Target, an antibiotic biosynthesis monooxygenase from Sphingobacteriaceae (possibly a single domain of it): MMIRLVKMEFEEDKVALFSSIFEKVKPMILKMDGCVDVNLHQDIKNSNIFFTISHWENEAALNVYRDSELFIKTWKKVKPLFKNKAEAWSLSS

Starting antibody Fv, numbered sequentially along each chain: VH: QVQLVQSGAEVQKPGASVKVSCKASGYTFTDYFINWVRQATGQGLEWMGWMYPDDGRTGYAQKFQGRVTLTRNTSISTAYMELTSLRSEDTAVYYCATLIIDLDLLSYKMAYWGQGTLVTVSS VL: DIQLTQSPSSLSASVGDSVTITCRASQGIYKDLAWYQQRPGKVPEVLIYAASNLESGVPSRFSGSGSGTDFTLTISSLQPEDVATYYCQKYFSSPYTFGQGTRLEIK

Predicted starting complex, target first:
Amino acid sequence: MMIRLVKMEFEEDKVALFSSIFEKVKPMILKMDGCVDVNLHQDIKNSNIFFTISHWENEAALNVYRDSELFIKTWKKVKPLFKNKAEAWSLSS
Amino acid sequence: QVQLVQSGAEVQKPGASVKVSCKASGYTFTDYFINWVRQATGQGLEWMGWMYPDDGRTGYAQKFQGRVTLTRNTSISTAYMELTSLRSEDTAVYYCATLIIDLDLLSYKMAYWGQGTLVTVSS
Amino acid sequence: DIQLTQSPSSLSASVGDSVTITCRASQGIYKDLAWYQQRPGKVPEVLIYAASNLESGVPSRFSGSGSGTDFTLTISSLQPEDVATYYCQKYFSSPYTFGQGTRLEIK
Repeated sequence: MMIRLVKMEFEEDKVALFSSIFEKVKPMILKMDGCVDVNLHQDIKNSNIFFTISHWENEAALNVYRDSELFIKTWKKVKPLFKNKAEAWSLSS
Repeated sequence: QVQLVQSGAEVQKPGASVKVSCKASGYTFTDYFINWVRQATGQGLEWMGWMYPDDGRTGYAQKFQGRVTLTRNTSISTAYMELTSLRSEDTAVYYCATLIIDLDLLSYKMAYWGQGTLVTVSS
Repeated sequence: DIQLTQSPSSLSASVGDSVTITCRASQGIYKDLAWYQQRPGKVPEVLIYAASNLESGVPSRFSGSGSGTDFTLTISSLQPEDVATYYCQKYFSSPYTFGQGTRLEIK
């Protein structure tokens, strides 16, 4: 079991758009083999900063997702909304 | 509107290679995945692989892994399928098709198809 | 890889009949299934997506149902222009496997 943490900072006027995209994509991510869960968290102080916290059976499952057409399409839609480059960590559970 | 125009029919010998082109128009070429599907005469549809024109990433059906190469030239909005080590069973019509992933409808569709390219492999 | 098996492989029916084509997946695929129509000499066209949603411009006599492993395409009040081969296709993650097809003819 591993944890994937992704920090994203959005332009202020893109926050609502990103939230909407995540709501639609979450059910599709949950269908990926080896995905245990995925949740979105907004920073209490800086409302344009979000984290996704997801759990995967193993790193191989995460890598299959990250190489998938779902991820490619989603990231192409989300990446232009960033104020700063996203950061990610793969953590032991 | 969206249009995919493929190169003309090819005749090849066993062991040769073929490269089919697919020129896209009516949309931003880098927005949609391009898939390749083939159909032997009187037979069903067989998916070969996808290519994402924005960065050139690909995914191949296991049957074709190692023999098929999918590429593109974004400056002329054209996708290519190259199949090597041709055999008589590779005789088929080869189609390119857009794969549209709609995150709102949660759907994937091969919505727009090229006219097909007949590749004949004969000794 | 997930296999899709269509039944029947071919059928012959009269104008006005109701026909049903089935597609069985070797593993559960939720509702991630599309139906395509390929008329003789034409390219395939989308009929149904997400198992049951009719594509824009497709006549309402076409309908789809099912989820998991068992899916159906129904054509009510068959018309002469419905002569075609029908394919199911699983999607979502590759491979984007097609069923072997069902050839529909008019008697």

All structures and effects on binding described here were computational predictions, and none was measured.

## Round 1: heavy-chain Leu106

Heavy-chain leucine 106, which lay against target Met28 from CDR-H3, was mutated to glutamine. The variant was predicted to be affinity-enhancing and became the parent sequence. Gln106 retained the Met28 contact and added a hydrogen bond to the backbone of target Lys24. Its methylene groups probably supplied enough nonpolar surface, while its amide made a bond unavailable to leucine.

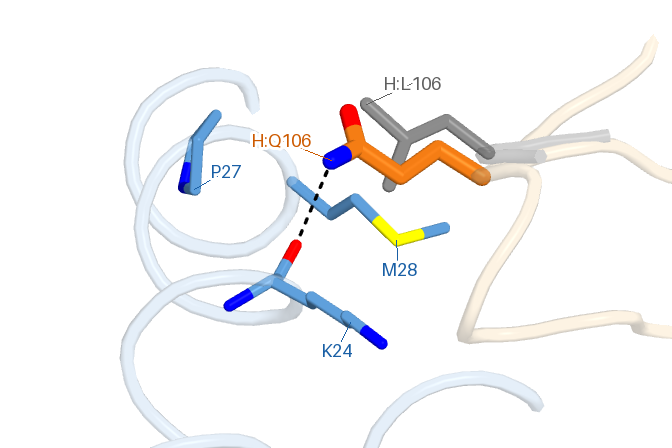
Heavy-chain leucine 106 (gray) to glutamine (orange), with target Lys24, Pro27 and Met28 (blue). Dashes in these pictures mark polar contacts in a single prediction; a bond that most other predictions lack is treated as absent in the text.

## Round 2: light-chain Asp32

Light-chain aspartate 32 in CDR-L1, the salt-bridge partner of target Lys31, was changed to glutamate. Predicted affinity decreased sharply relative to the parent sequence, and the mutation was dropped. The complex could not be modelled reliably. Because the charge was unchanged, the extra methylene may have misplaced the carboxylate or crowded its neighbours.

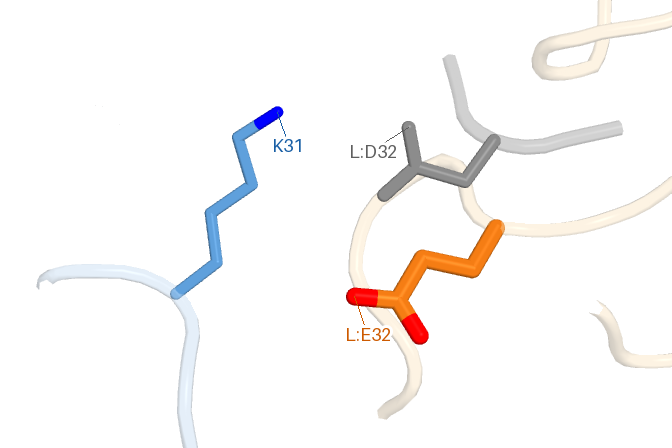
Light-chain aspartate 32 to glutamate, with target Lys31.

## Round 3: heavy-chain Phe33

Heavy-chain phenylalanine 33 in CDR-H1 rested against target Glu69 and Ile72 and was mutated to asparagine. Computed binding went down steeply, so phenylalanine was kept. No dependable binding arrangement emerged. A small polar amide was presumably a poor substitute for a ring covering the isoleucine and the aliphatic part of the glutamate.

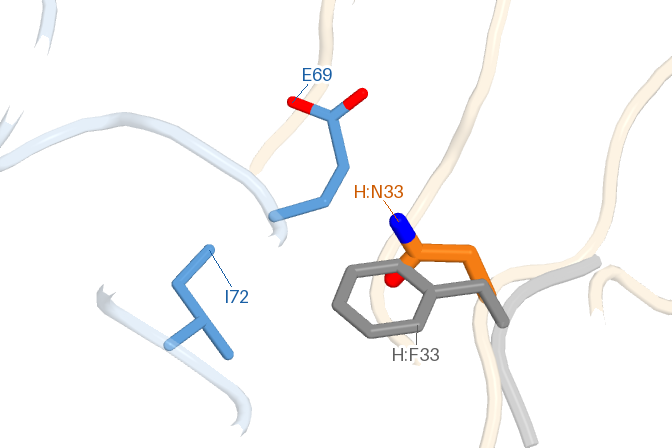
Heavy-chain phenylalanine 33 to asparagine, overlaid on the parent pose, with target Glu69 and Ile72.

## Round 4: light-chain Phe92

Light-chain phenylalanine 92 was changed to aspartate. This CDR-L3 ring had occupied a patch formed by target Met28, Lys31, Met32 and Leu70. Once the mutation was made, the modelled interaction was severely undermined, and the parent sequence stood. The antibody's placement became uncertain. Although a lysine was nearby, the patch was mostly hydrophobic and probably could not compensate for stripping water from a carboxylate.

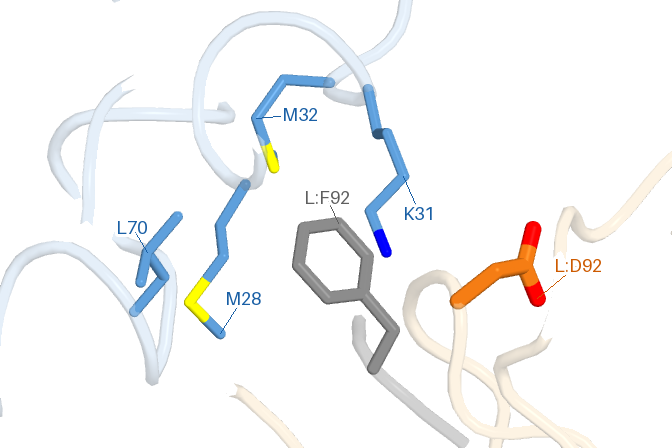
Light-chain phenylalanine 92 to aspartate, overlaid on the parent pose, with target Met28, Lys31, Met32 and Leu70.

## Round 5: heavy-chain Tyr52

Heavy-chain tyrosine 52 in CDR-H2, which contacted target Ile72 in the parent sequence, was mutated to phenylalanine. The variant was expected to gain affinity and was carried forward. Phe52 lay against both Ile72 and Lys76 of the target. The tyrosine hydroxyl had made no hydrogen bond to the target, and removing it may have let the ring settle more favourably against the lysine's hydrocarbon chain.

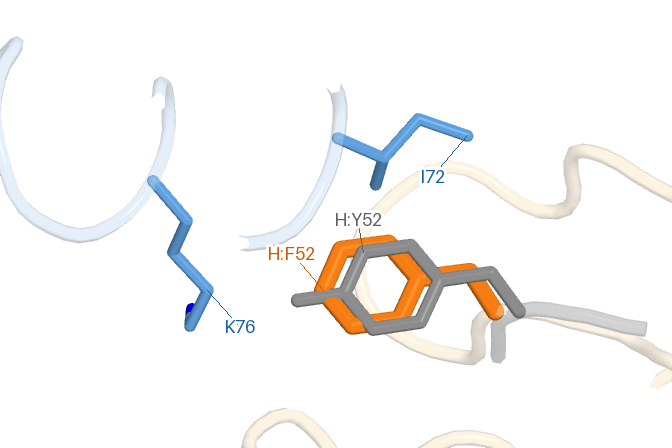
Heavy-chain tyrosine 52 to phenylalanine, with target Ile72 and Lys76.

## Round 6: heavy-chain Leu103

Heavy-chain leucine 103 was changed to isoleucine at a CDR-H3 position touching target Val25, Lys73 and Thr74. The prediction classed this variant as affinity-lowering, and it was not retained. Ile103 touched Lys24 and Val25 but no longer Lys73 or Thr74, and the salt bridge from heavy-chain Asp54 to target Lys76 disappeared. Since the residues were isomers, shape was the likely cause, with branching nearer the backbone fitting this site less well.

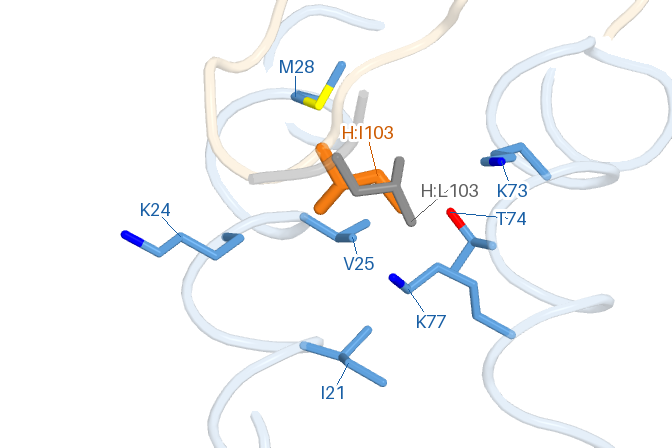
Heavy-chain leucine 103 to isoleucine, with target residues including Lys24, Val25, Lys73 and Thr74.

## Round 7: heavy-chain Arg57

Heavy-chain arginine 57, which leaned on target Ile72 from CDR-H2, was mutated to phenylalanine. Predicted affinity fell far below that of the parent sequence, which was kept. Phe57 still touched Ile72, and heavy-chain Asp31 gained a backbone hydrogen bond with target Lys73. However, heavy-chain Asp54 lost its salt bridge to target Lys76, and heavy-chain Gln106 its bond to target Lys24. The rigid ring may have disturbed the wider fit, although its local contact did not explain the decline.

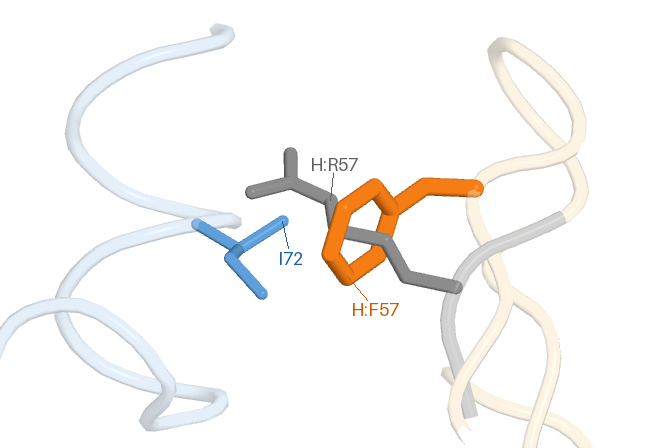
Heavy-chain arginine 57 to phenylalanine, with target Ile72.

## Round 8: light-chain Phe92

Light-chain phenylalanine 92, seated among target Met28, Lys31, Met32 and Leu70, was changed to tyrosine. Modelled binding went down greatly, and the mutation was discarded. Tyr92 touched Lys31 and hydrogen-bonded to its backbone, but had left both methionines and the leucine. Together with round 4, this suggested that the patch needed a wholly nonpolar side chain and that a new hydrogen bond could not replace the lost burial.

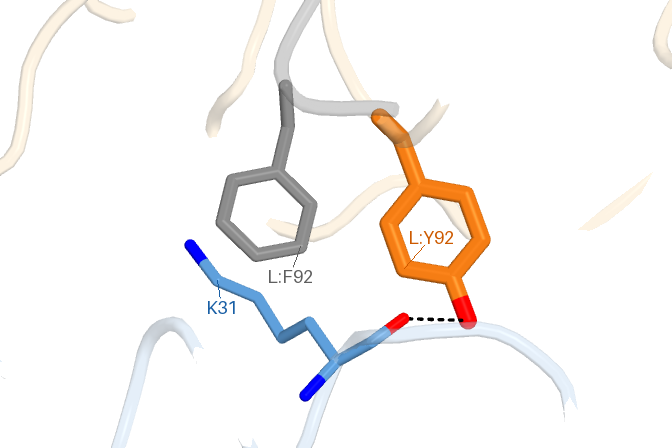
Light-chain phenylalanine 92 to tyrosine, with the parent overlaid on the variant pose and target Lys31 shown.

## Round 9: heavy-chain Phe33

Heavy-chain phenylalanine 33, in contact with target Glu69 and Ile72, was mutated to proline. The computed interaction was greatly weakened, leaving the parent sequence in place. As with asparagine, no trustworthy pose was obtained. Both replacements removed the broad aromatic surface, the simplest shared explanation, and proline may also have strained CDR-H1.

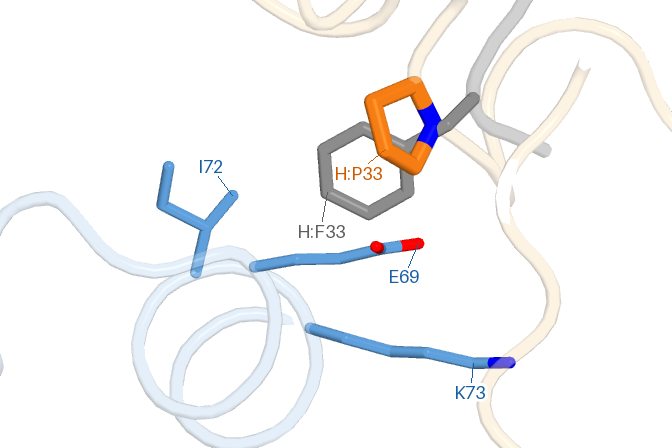
Heavy-chain phenylalanine 33 to proline, with target Glu69, Ile72 and Lys73.

## Round 10: heavy-chain Gln106

Heavy-chain glutamine 106, which touched target Met28 and bonded to the Lys24 backbone, was changed back to leucine, now with heavy-chain Phe52 present. The variant was predicted to lose much of its affinity, so glutamine stayed. Leu106 preserved only the Met28 contact. This agreed with round 1 in pointing to the hydrogen bond, though the contacts did not explain why the effect was larger here.

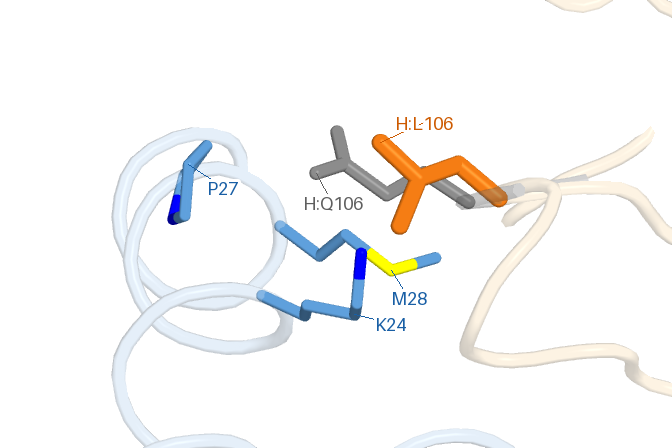
Heavy-chain glutamine 106 to leucine, with target Lys24, Pro27 and Met28.

## Round 11: heavy-chain Trp50

Heavy-chain tryptophan 50 was mutated to lysine. The CDR-H2 indole had hydrogen-bonded to target Glu69 while covering Glu69 and Ile72. The variant was computed to be strongly affinity-lowering and was set aside. Lys50 touched Glu69 and formed a salt bridge with it, but missed Ile72. Heavy-chain Arg57 paired with target Asp67 and heavy-chain Leu99 reached Glu69, whereas heavy-chain Phe52 and Asp54 both lost target Lys76. The new ion pairs apparently could not replace the indole's packing and the hold on Lys76.

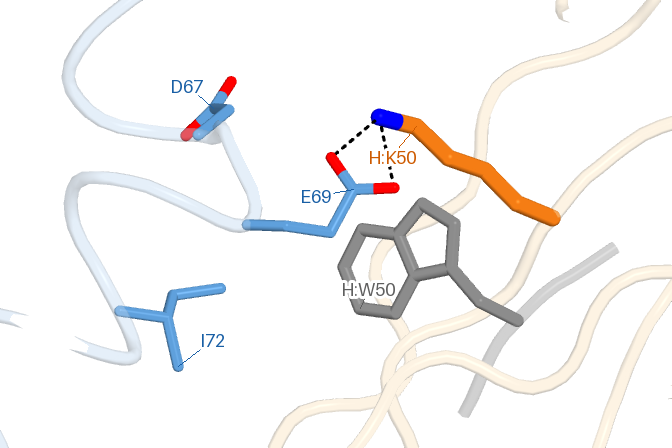
Heavy-chain tryptophan 50 to lysine, with target Asp67, Glu69 and Ile72.

## Round 12: heavy-chain Tyr108

Heavy-chain tyrosine 108 in CDR-H3, which lay against target Met28, was changed to glycine. Expected affinity decreased sharply from the parent level, and tyrosine was retained. The model gave no well-defined complex. Removing the side chain probably uncovered the methionine, and glycine's flexibility may also have loosened the loop.

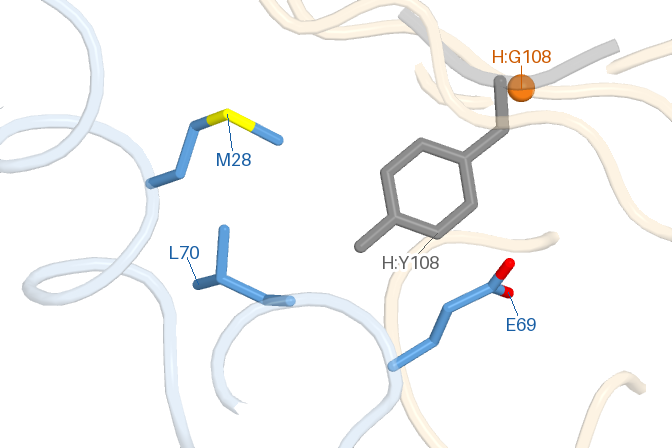
Heavy-chain tyrosine 108 to glycine, with target Met28, Glu69 and Leu70.

## Round 13: heavy-chain Trp50

Heavy-chain tryptophan 50, with its hydrogen bond to target Glu69 and its packing against Glu69 and Ile72, was mutated to methionine. Predicted binding went down substantially, and the parent sequence was unchanged. Met50 touched only Glu69, and the antibody shifted on the target. Lysine and methionine had both failed to reach Ile72, suggesting that a slender, flexible chain, charged or not, could not replace a broad ring bearing a hydrogen-bond donor.

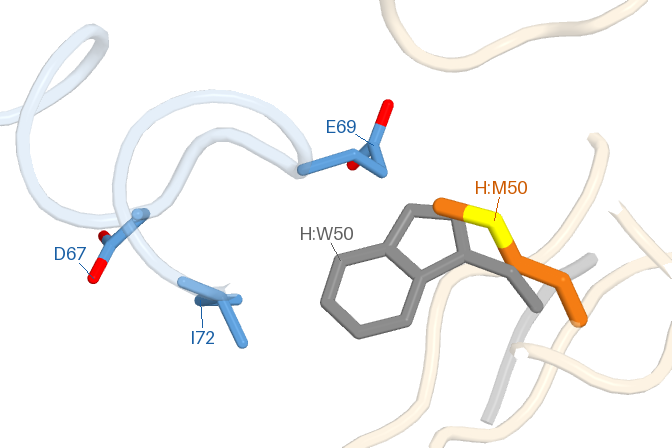
Heavy-chain tryptophan 50 to methionine, with target Asp67, Glu69 and Ile72.

## Round 14: heavy-chain Tyr32

Heavy-chain tyrosine 32, a CDR-H1 residue with no consistent target contact, was changed to glutamate. With this mutation the modelled interaction was strengthened, and the variant became the parent sequence. Glu32 formed a salt bridge with target Lys73. Heavy-chain Asp31 also gained a backbone hydrogen bond with Lys73, and light-chain Ser94 a hydrogen bond to target Glu69. The benefit probably came from complementing a lysine-rich helix without sacrificing an existing contact.

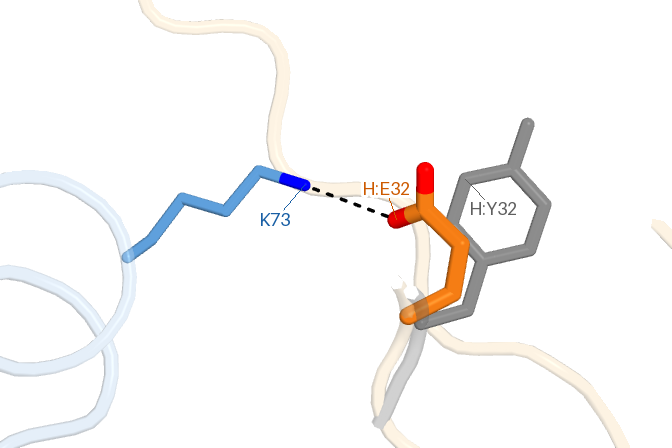
Heavy-chain tyrosine 32 to glutamate, with target Lys73.

## Round 15: heavy-chain Leu103

Heavy-chain leucine 103, then touching target Val25 and Lys73, was mutated to aspartate. The variant was expected to lose affinity and was not adopted. Asp103 gave up those contacts for a backbone hydrogen bond with target Lys77. Heavy-chain Phe33, Asp104 and Leu105 gained contacts with target Lys73, Lys24 and Leu70, respectively, while heavy-chain Ile101 lost target Glu69. As with isoleucine, the loop seemed to fit less well without leucine's particular nonpolar shape.

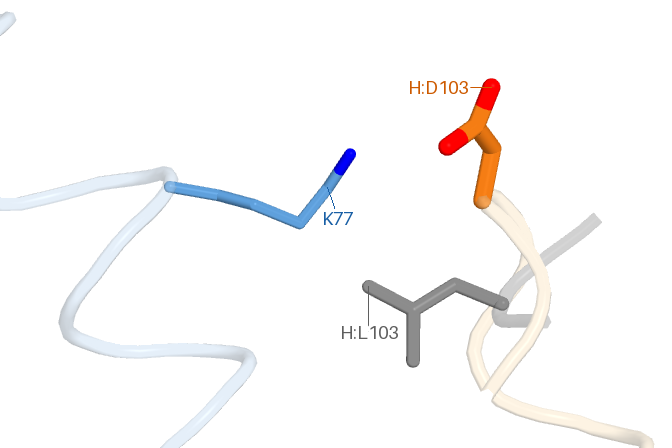
Heavy-chain leucine 103 to aspartate, with the parent overlaid on the variant pose and target Lys77 shown.

## Round 16: heavy-chain Asp54

Heavy-chain aspartate 54 in CDR-H2, which packed against target Lys76 and formed a salt bridge with it, was changed to glutamate. The variant was predicted to be roughly affinity-preserving, and the parent sequence was kept. Glu54 maintained the salt bridge but not the packing. Heavy-chain Asp31 came into contact with Lys76, while heavy-chain Thr30 lost its backbone hydrogen bond with that lysine. These changes may have offset one another, with charge mattering more than length.

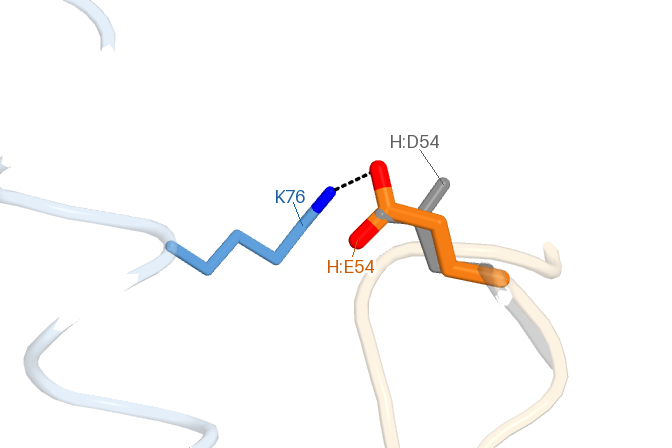
Heavy-chain aspartate 54 to glutamate, with target Lys76.

## Round 17: light-chain Tyr91

Light-chain tyrosine 91 in CDR-L3, which did not steadily touch the target, was mutated to leucine. Predicted affinity increased over the parent sequence, and the mutation was kept. Leu91 made no persistent target contact either, so direct interactions did not explain the gain. An indirect effect on the loop carrying light-chain Phe92 was possible.

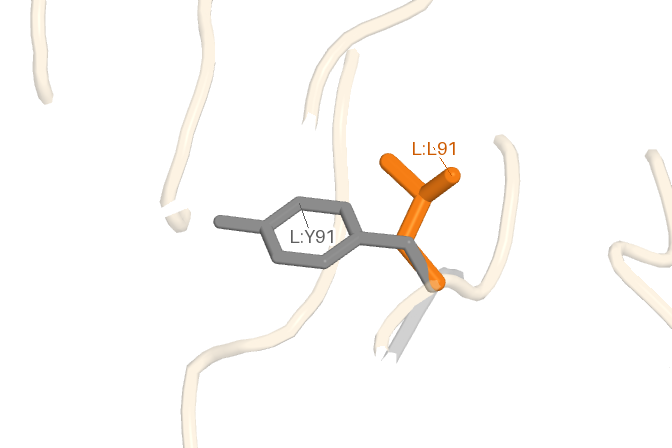
Light-chain tyrosine 91 to leucine, with no target residue near enough to be drawn.

## Final design and target preferences

The best sequence overall was: VH: QVQLVQSGAEVQKPGASVKVSCKASGYTFTDEFINWVRQATGQGLEWMGWMFPDDGRTGYAQKFQGRVTLTRNTSISTAYMELTSLRSEDTAVYYCATLIIDLDLQSYKMAYWGQGTLVTVSS VL: DIQLTQSPSSLSASVGDSVTITCRASQGIYKDLAWYQQRPGKVPEVLIYAASNLESGVPSRFSGSGSGTDFTLTISSLQPEDVATYYCQKLFSSPYTFGQGTRLEIK

It combined heavy-chain tyrosine 32 to glutamate, tyrosine 52 to phenylalanine and leucine 106 to glutamine with light-chain tyrosine 91 to leucine. Its interface was modelled with confidence, and it was predicted to bind far better than the starting antibody.

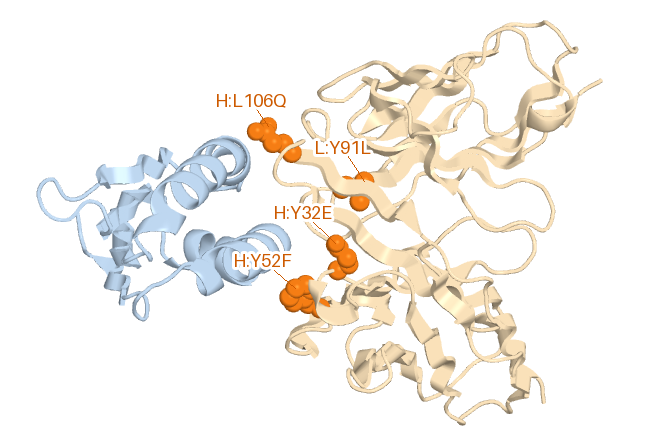
The final complex, with the target in pale blue, the antibody in pale orange and the mutated side chains as orange spheres.

On this largely helical site, the predictions favoured aromatic side chains over the nonpolar surfaces. Target Glu69 and Ile72 were best served by heavy-chain Phe33 and Trp50, with Phe52 bridging to Lys76 and Arg57 retained beside Ile72. The patch around target Met28 favoured light-chain Phe92 and heavy-chain Tyr108. Leucine was preferred at heavy-chain 103, against target Val25, Lys73 and Thr74, and at light-chain 91, which lacked a direct contact.

The predictions also favoured well-placed polar partners: glutamate at heavy-chain 32 for target Lys73, either acidic residue at heavy-chain 54 for Lys76, the shorter aspartate at light-chain 32 for Lys31, and glutamine at heavy-chain 106 for the Lys24 backbone. They disfavoured replacing the contacting rings with small or flexible side chains, introducing polarity at light-chain 92, and trading established packing for a new hydrogen bond or salt bridge.